# Designing a minibinder for phosphoribosylglycinamide formyltransferase 1

The target is phosphoribosylglycinamide formyltransferase 1.

Target sequence: MAATLPKLIIFASGTKDGGGSGFEKLVEAQKEGVLKAEIVAVVSNWPEGGVAQRAARLEIPFEHLGAPYISEKYLAILEKYGAEWVSLSGWLKLVPVSDPHKDPPTPGLDPKRSINIHPGPLPRFGGGGMYGKKVHEAVWAAFEEEKGKEGAVKGSGPTMHFVTAEYDEGPAFFHVTAPLEEGDGPEGVAKKVNELEHKWQAWATNLVVNGEIAWDGKDKKSLRVPEGYQFLPPQH

Starting binder: MSSYGDEDDMDFEDLQRENAKDLAADLEYARGKPNWKAVIEDLIRRFKRFQGKEVADKVVKEFDEKHKGD

All structures and binding effects described here are computed predictions, and none has been measured.

## Mutant 1: L15Y

In the binder's first helix, Leu15 rests against the target's Leu92 and Tyr131. Replacing it with tyrosine leaves predicted binding about level. The ring reaches the same partners, which suggests room for a larger side chain but little reward for one. The starting design remains the reference.

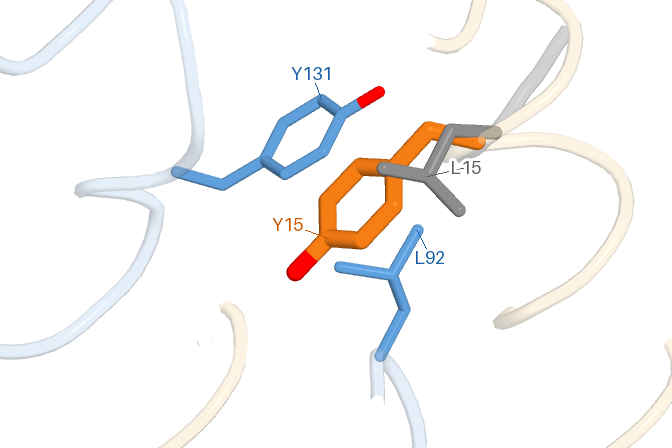
L15Y beside the target's Leu92 and Tyr131, with the old side chain gray, the new one orange and target residues blue. Throughout, dashed lines are the polar contacts of just the one model drawn; a bond that most other predictions lack is treated as absent in the text.

## Mutant 2: N19S, D22E, R45G

Binder residues Asn19 and Asp22 both engage the target's Lys93, through a hydrogen bond and a salt bridge respectively. Asp22 also touches target Ala67 and Tyr69, while Arg45, in the binder's second helix, pairs with target Glu166.

The three replacements are predicted to diminish binding sharply and are dropped. Glu22 preserves its salt bridge, but Ser19 and Gly45 make no lasting contact. Those lost polar links may explain the decline, though their shares cannot be separated.

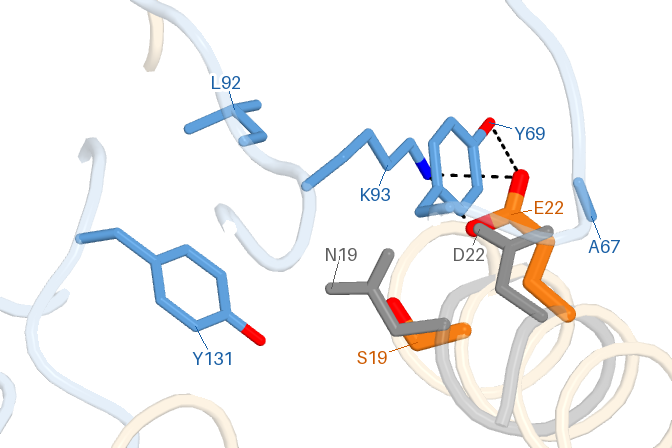
D22E and N19S with the target's Ala67, Tyr69, Leu92, Lys93 and Tyr131.

## Mutant 3: K48R

Lys48, in the binder's second helix, only grazes the target's Gly128. With arginine here, expected affinity is essentially unchanged, and the reference stands. Arg48 keeps the positive charge and finds no steady partner, as might be expected at the interface's edge.

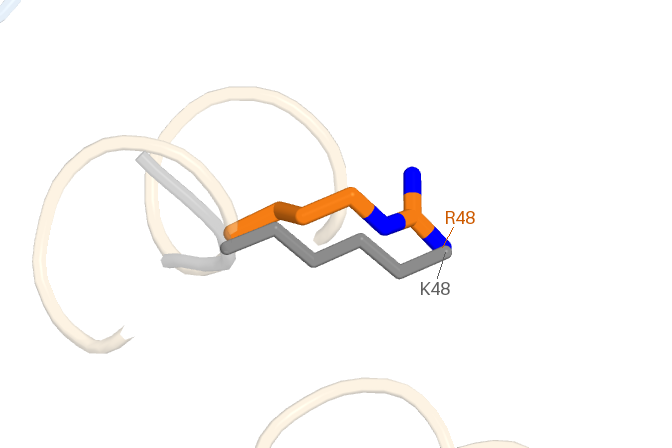
K48R, with no target residue near enough to draw.

## Mutant 4: E7N, L15F, G52A

Two binder loop residues change along with Leu15, the neighbor of target Leu92 and Tyr131. Glu7 brushes the target's Arg54, and Gly52 lightly touches its Gly128 and Gly129.

This mutant scores below the reference and is set aside. Phe15 keeps both partners, while Asn7 and Ala52 have none. The binder's Asn19 loses its hydrogen bond to target Lys93, but that also happens in mutant 1, so the contacts offer no clear explanation.

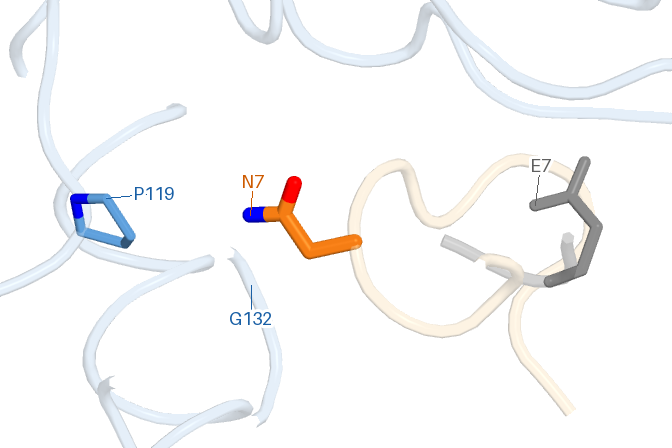
E7N near the target's Pro119 and Gly132, with the old binder overlaid on the new pose.

## Mutant 5: D22Y

The binder's Asp22 lies against target Ala67 and Tyr69 and forms a salt bridge with Lys93. Tyrosine in its place is expected to reduce affinity, so aspartate stays. The ring contacts Tyr69 and Lys93, but that packing apparently cannot make up for the missing charge pair.

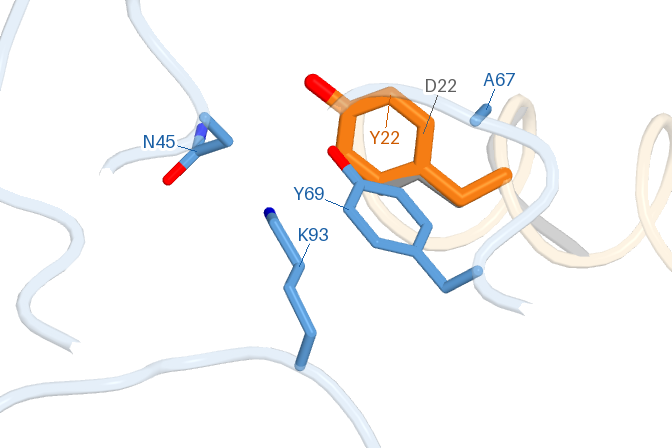
D22Y among the target's Asn45, Ala67, Tyr69 and Lys93.

## Mutant 6: Q51M

At the end of the binder's second helix, Gln51 both touches and hydrogen-bonds to the target's Tyr131. Methionine is predicted to boost binding, and this mutant becomes the reference.

Met51 gives up the hydrogen bond but keeps the packing. A flexible, nonpolar side chain may suit the aromatic ring better than an amide, which is costly to strip of water. New contacts from the binder's Met1 and Ser2 could also contribute.

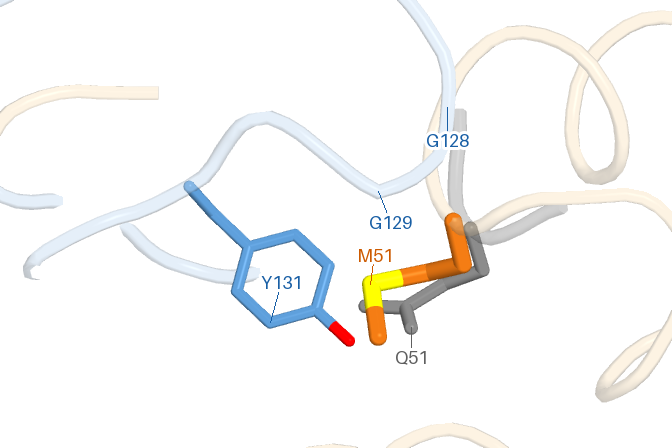
Q51M next to the target's Gly128, Gly129 and Tyr131.

## Mutant 7: S2A, D9T

The binder's Ser2 hydrogen-bonds to target Asn116 and the backbone of Leu88 and Gly90, while its Asp9 skims target Thr15. The predicted effect of replacing both is neutral, and neither change is kept. Ala2 loses those bonds and Thr9 makes only glancing contact, suggesting that the binder's tip is not an essential anchor.

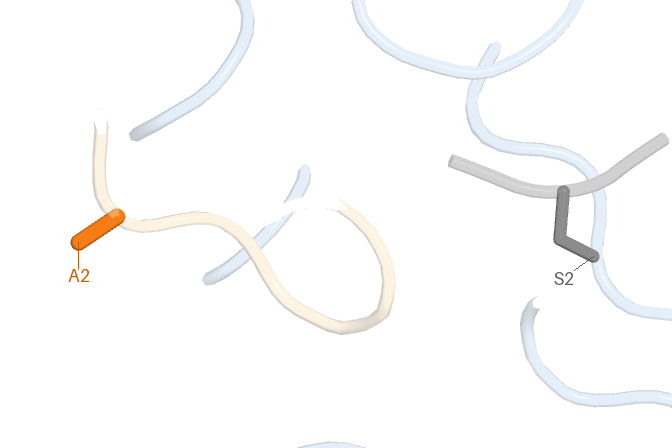
S2A with the old binder overlaid on the new pose and no target residue close enough to show.

## Mutant 8: Y29F, F50D

The binder's Tyr29 sits on target Pro68 and Ile70 and hydrogen-bonds to Glu72. Its Phe50 nestles among target Leu92, Lys93, Leu94 and Tyr167.

Together, the replacements are predicted to diminish binding, and both are discarded. Phe29 retains the packing without the hydrogen bond, while Asp50 packs only against Leu94. Putting a charge into a largely greasy patch is a plausible cause, although it is not tested alone.

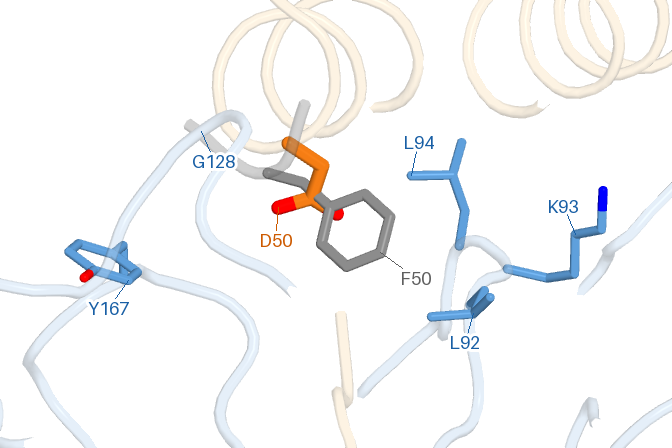
F50D with the target's Leu92, Lys93, Leu94, Gly128 and Tyr167.

## Mutant 9: D6F, A25I, F50L

In the binder, Asp6 hydrogen-bonds to target Ser21, Ala25 hardly reaches target Ala67 and Pro68, and Phe50 occupies the patch around target Leu94. This combination scores above the reference and takes its place.

The binder shifts on the target. Ile25 now packs against Ala67 and Pro68, Leu50 holds Leu92, Lys93 and Leu94, and Phe6 bonds to Ser21 through its backbone. Better nonpolar fit may be responsible, but no single replacement can claim the credit.

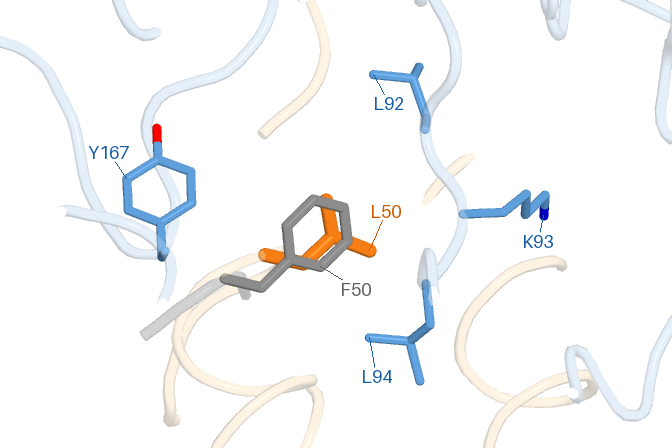
F50L against the target's Leu92, Lys93, Leu94 and Tyr167.

## Mutant 10: Y4L, M10E

In the current reference, the binder's Tyr4 has no stable partner and its Met10 touches target Leu92. The predicted effect of this pair is positive, making it the new reference.

The pose moves again. Leu4 settles against target Ser89, Gly90 and Glu197, while Glu10 makes no steady contact. The binder's Phe6 now packs on Leu92 and forms a backbone hydrogen bond with target Lys133, and its Ser3 bonds to Glu197. The gain may come from reseating the whole N-terminal loop.

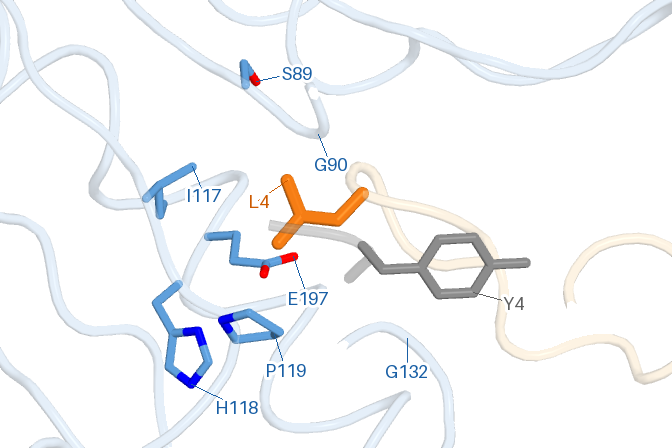
Y4L near the target's Ser89, Gly90, Ile117, His118 and Glu197.

## Mutant 11: L4M, R45K

The binder's Leu4 contacts target Ser89, Gly90 and Glu197, and its Arg45 pairs with target Glu166. This mutant scores about even with the reference and is not adopted. Lys45 maintains the salt bridge, so either positive residue seems adequate. Met4 merely brushes target Ser21, Asn194 and His198, hinting that leucine's exact fit is dispensable.

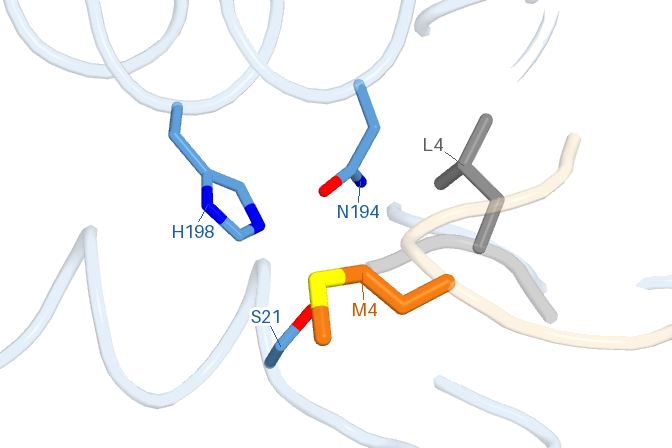
L4M near the target's Ser21, Asn194 and His198, with the old binder overlaid on the new pose.

## Mutant 12: L4V

Here the binder's Leu4, lying against target Ser89, Gly90 and Glu197, is shortened to valine. Predicted binding hardly moves, and leucine stays. Val4 packs only on Gly90, while binder Asp14 gains a salt bridge to target Lys16. The position again appears forgiving.

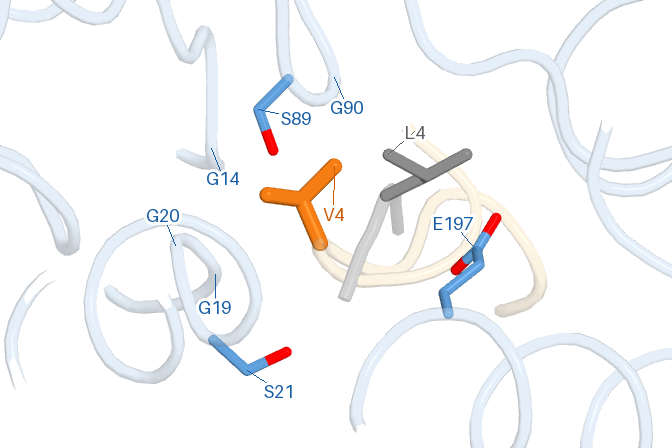
L4V with the target's Ser21, Ser89, Gly90 and Glu197.

## Mutant 13: F6H, Y29V, R49L

The binder's Phe6 packs on target Gly14 and Leu92, and its Tyr29 covers target Pro68 and Ile70. Its Arg49 forms salt bridges with target Glu166 and Glu169, plus a backbone hydrogen bond with Gly128.

These replacements are expected to reduce affinity and are not carried forward. His6 loses steady contact, including the backbone bond to target Lys133. Val29 reaches only Pro68, and Leu49 retains just the Gly128 bond. Any of these losses could contribute.

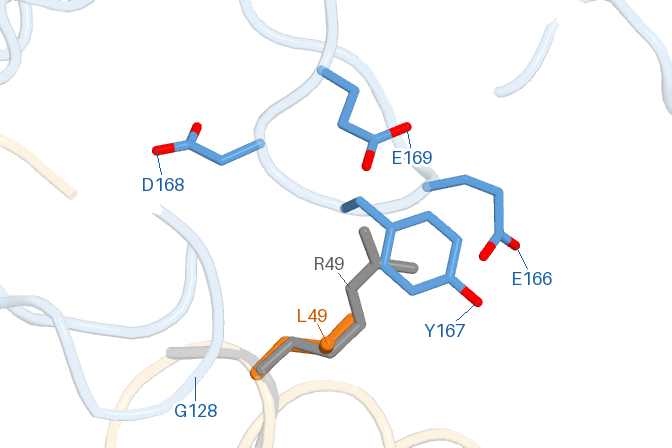
R49L beside the target's Gly128, Glu166, Tyr167, Asp168 and Glu169.

## Mutant 14: R49N

The binder's Arg49, partner to target Glu166, Glu169 and Gly128, now changes alone. With asparagine, expected affinity is about the same, and the reference holds. The salt bridges vanish while the backbone bond to Gly128 survives. Those charge pairs apparently add little, so the decline in mutant 13 more likely stems from position 6, position 29 or leucine itself at 49.

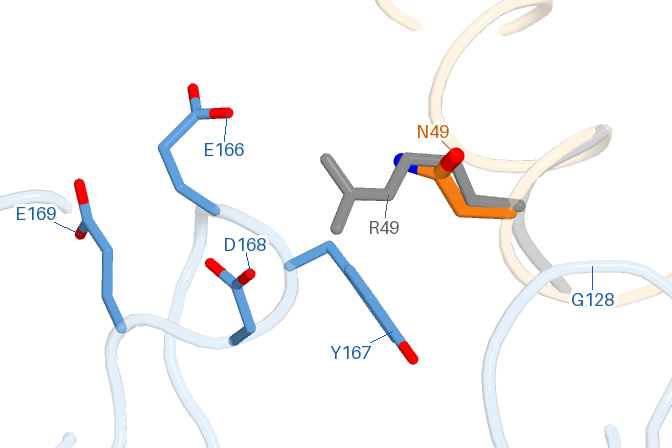
R49N alongside the target's Gly128, Glu166, Tyr167, Asp168 and Glu169.

## Mutant 15: D26Y

In the binder's first helix, Asp26 touches target Pro68 and hydrogen-bonds to the backbone of Tyr69. Tyrosine is predicted to diminish binding greatly and is rejected.

Tyr26 keeps those contacts and adds target Ile70 and Leu94. Elsewhere, however, the binder's Phe6 and Asn19 lose hydrogen bonds to target Lys133 and Leu92. The bulky ring may unsettle the wider interface, so more local contact need not mean a better design.

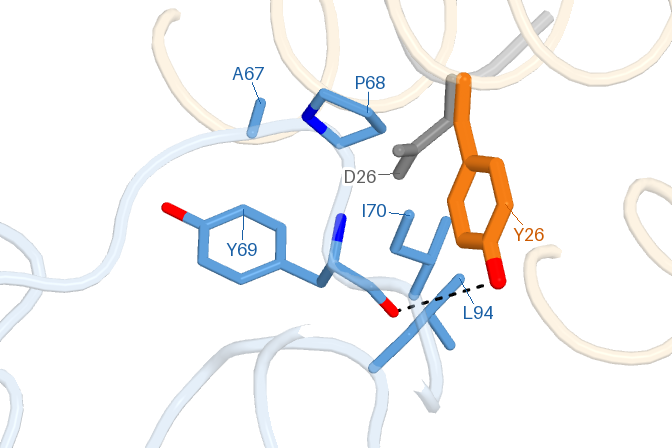
D26Y among the target's Ala67, Pro68, Tyr69, Ile70 and Leu94.

## What the target wants

The best design is mutant 10, which carries Y4L, D6F, M10E, A25I, F50L and Q51M. It scores far above the starting binder, with a confidently predicted interface.

Final binder: MSSLGFEDDEDFEDLQRENAKDLAIDLEYARGKPNWKAVIEDLIRRFKRLMGKEVADKVVKEFDEKHKGD

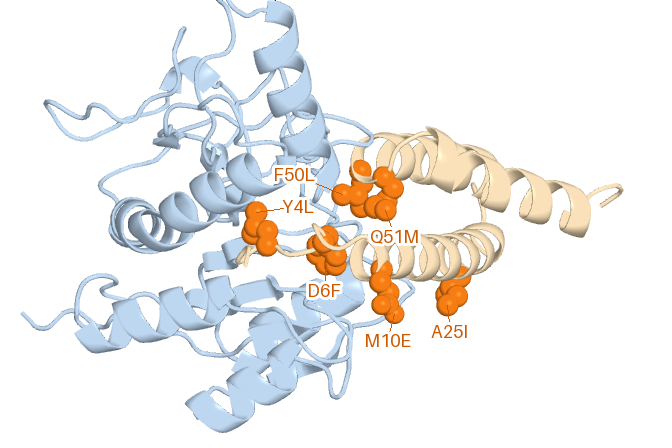
The final complex, with the target pale blue, the binder pale orange and the changed side chains as orange spheres.

The predictions favor nonpolar binder side chains on two target surfaces. Phe6, Leu15, Leu50 and Met51 cover the region formed by the target's Leu92, Leu94 and Tyr131, while Ile25 and Tyr29 cover its loop from Ala67 to Ile70. Among these, only Met51 is shown to help on its own.

They also favor keeping the binder's polar anchors: Asn19 and a negative Asp22 at target Lys93, a compact Asp26 at the Tyr69 backbone, and probably arginine or lysine at 45 facing Glu166. Binder positions 2, 4 and 48 look tolerant, and 49 accepts asparagine.

The clearest thing to avoid is tyrosine at binder position 22 or 26. With less certainty, since they come from combined replacements, the predictions also argue against a negative charge at 50, stripping the contacts at 19 and 45 together, and shrinking the aromatic side chains at 6 and 29.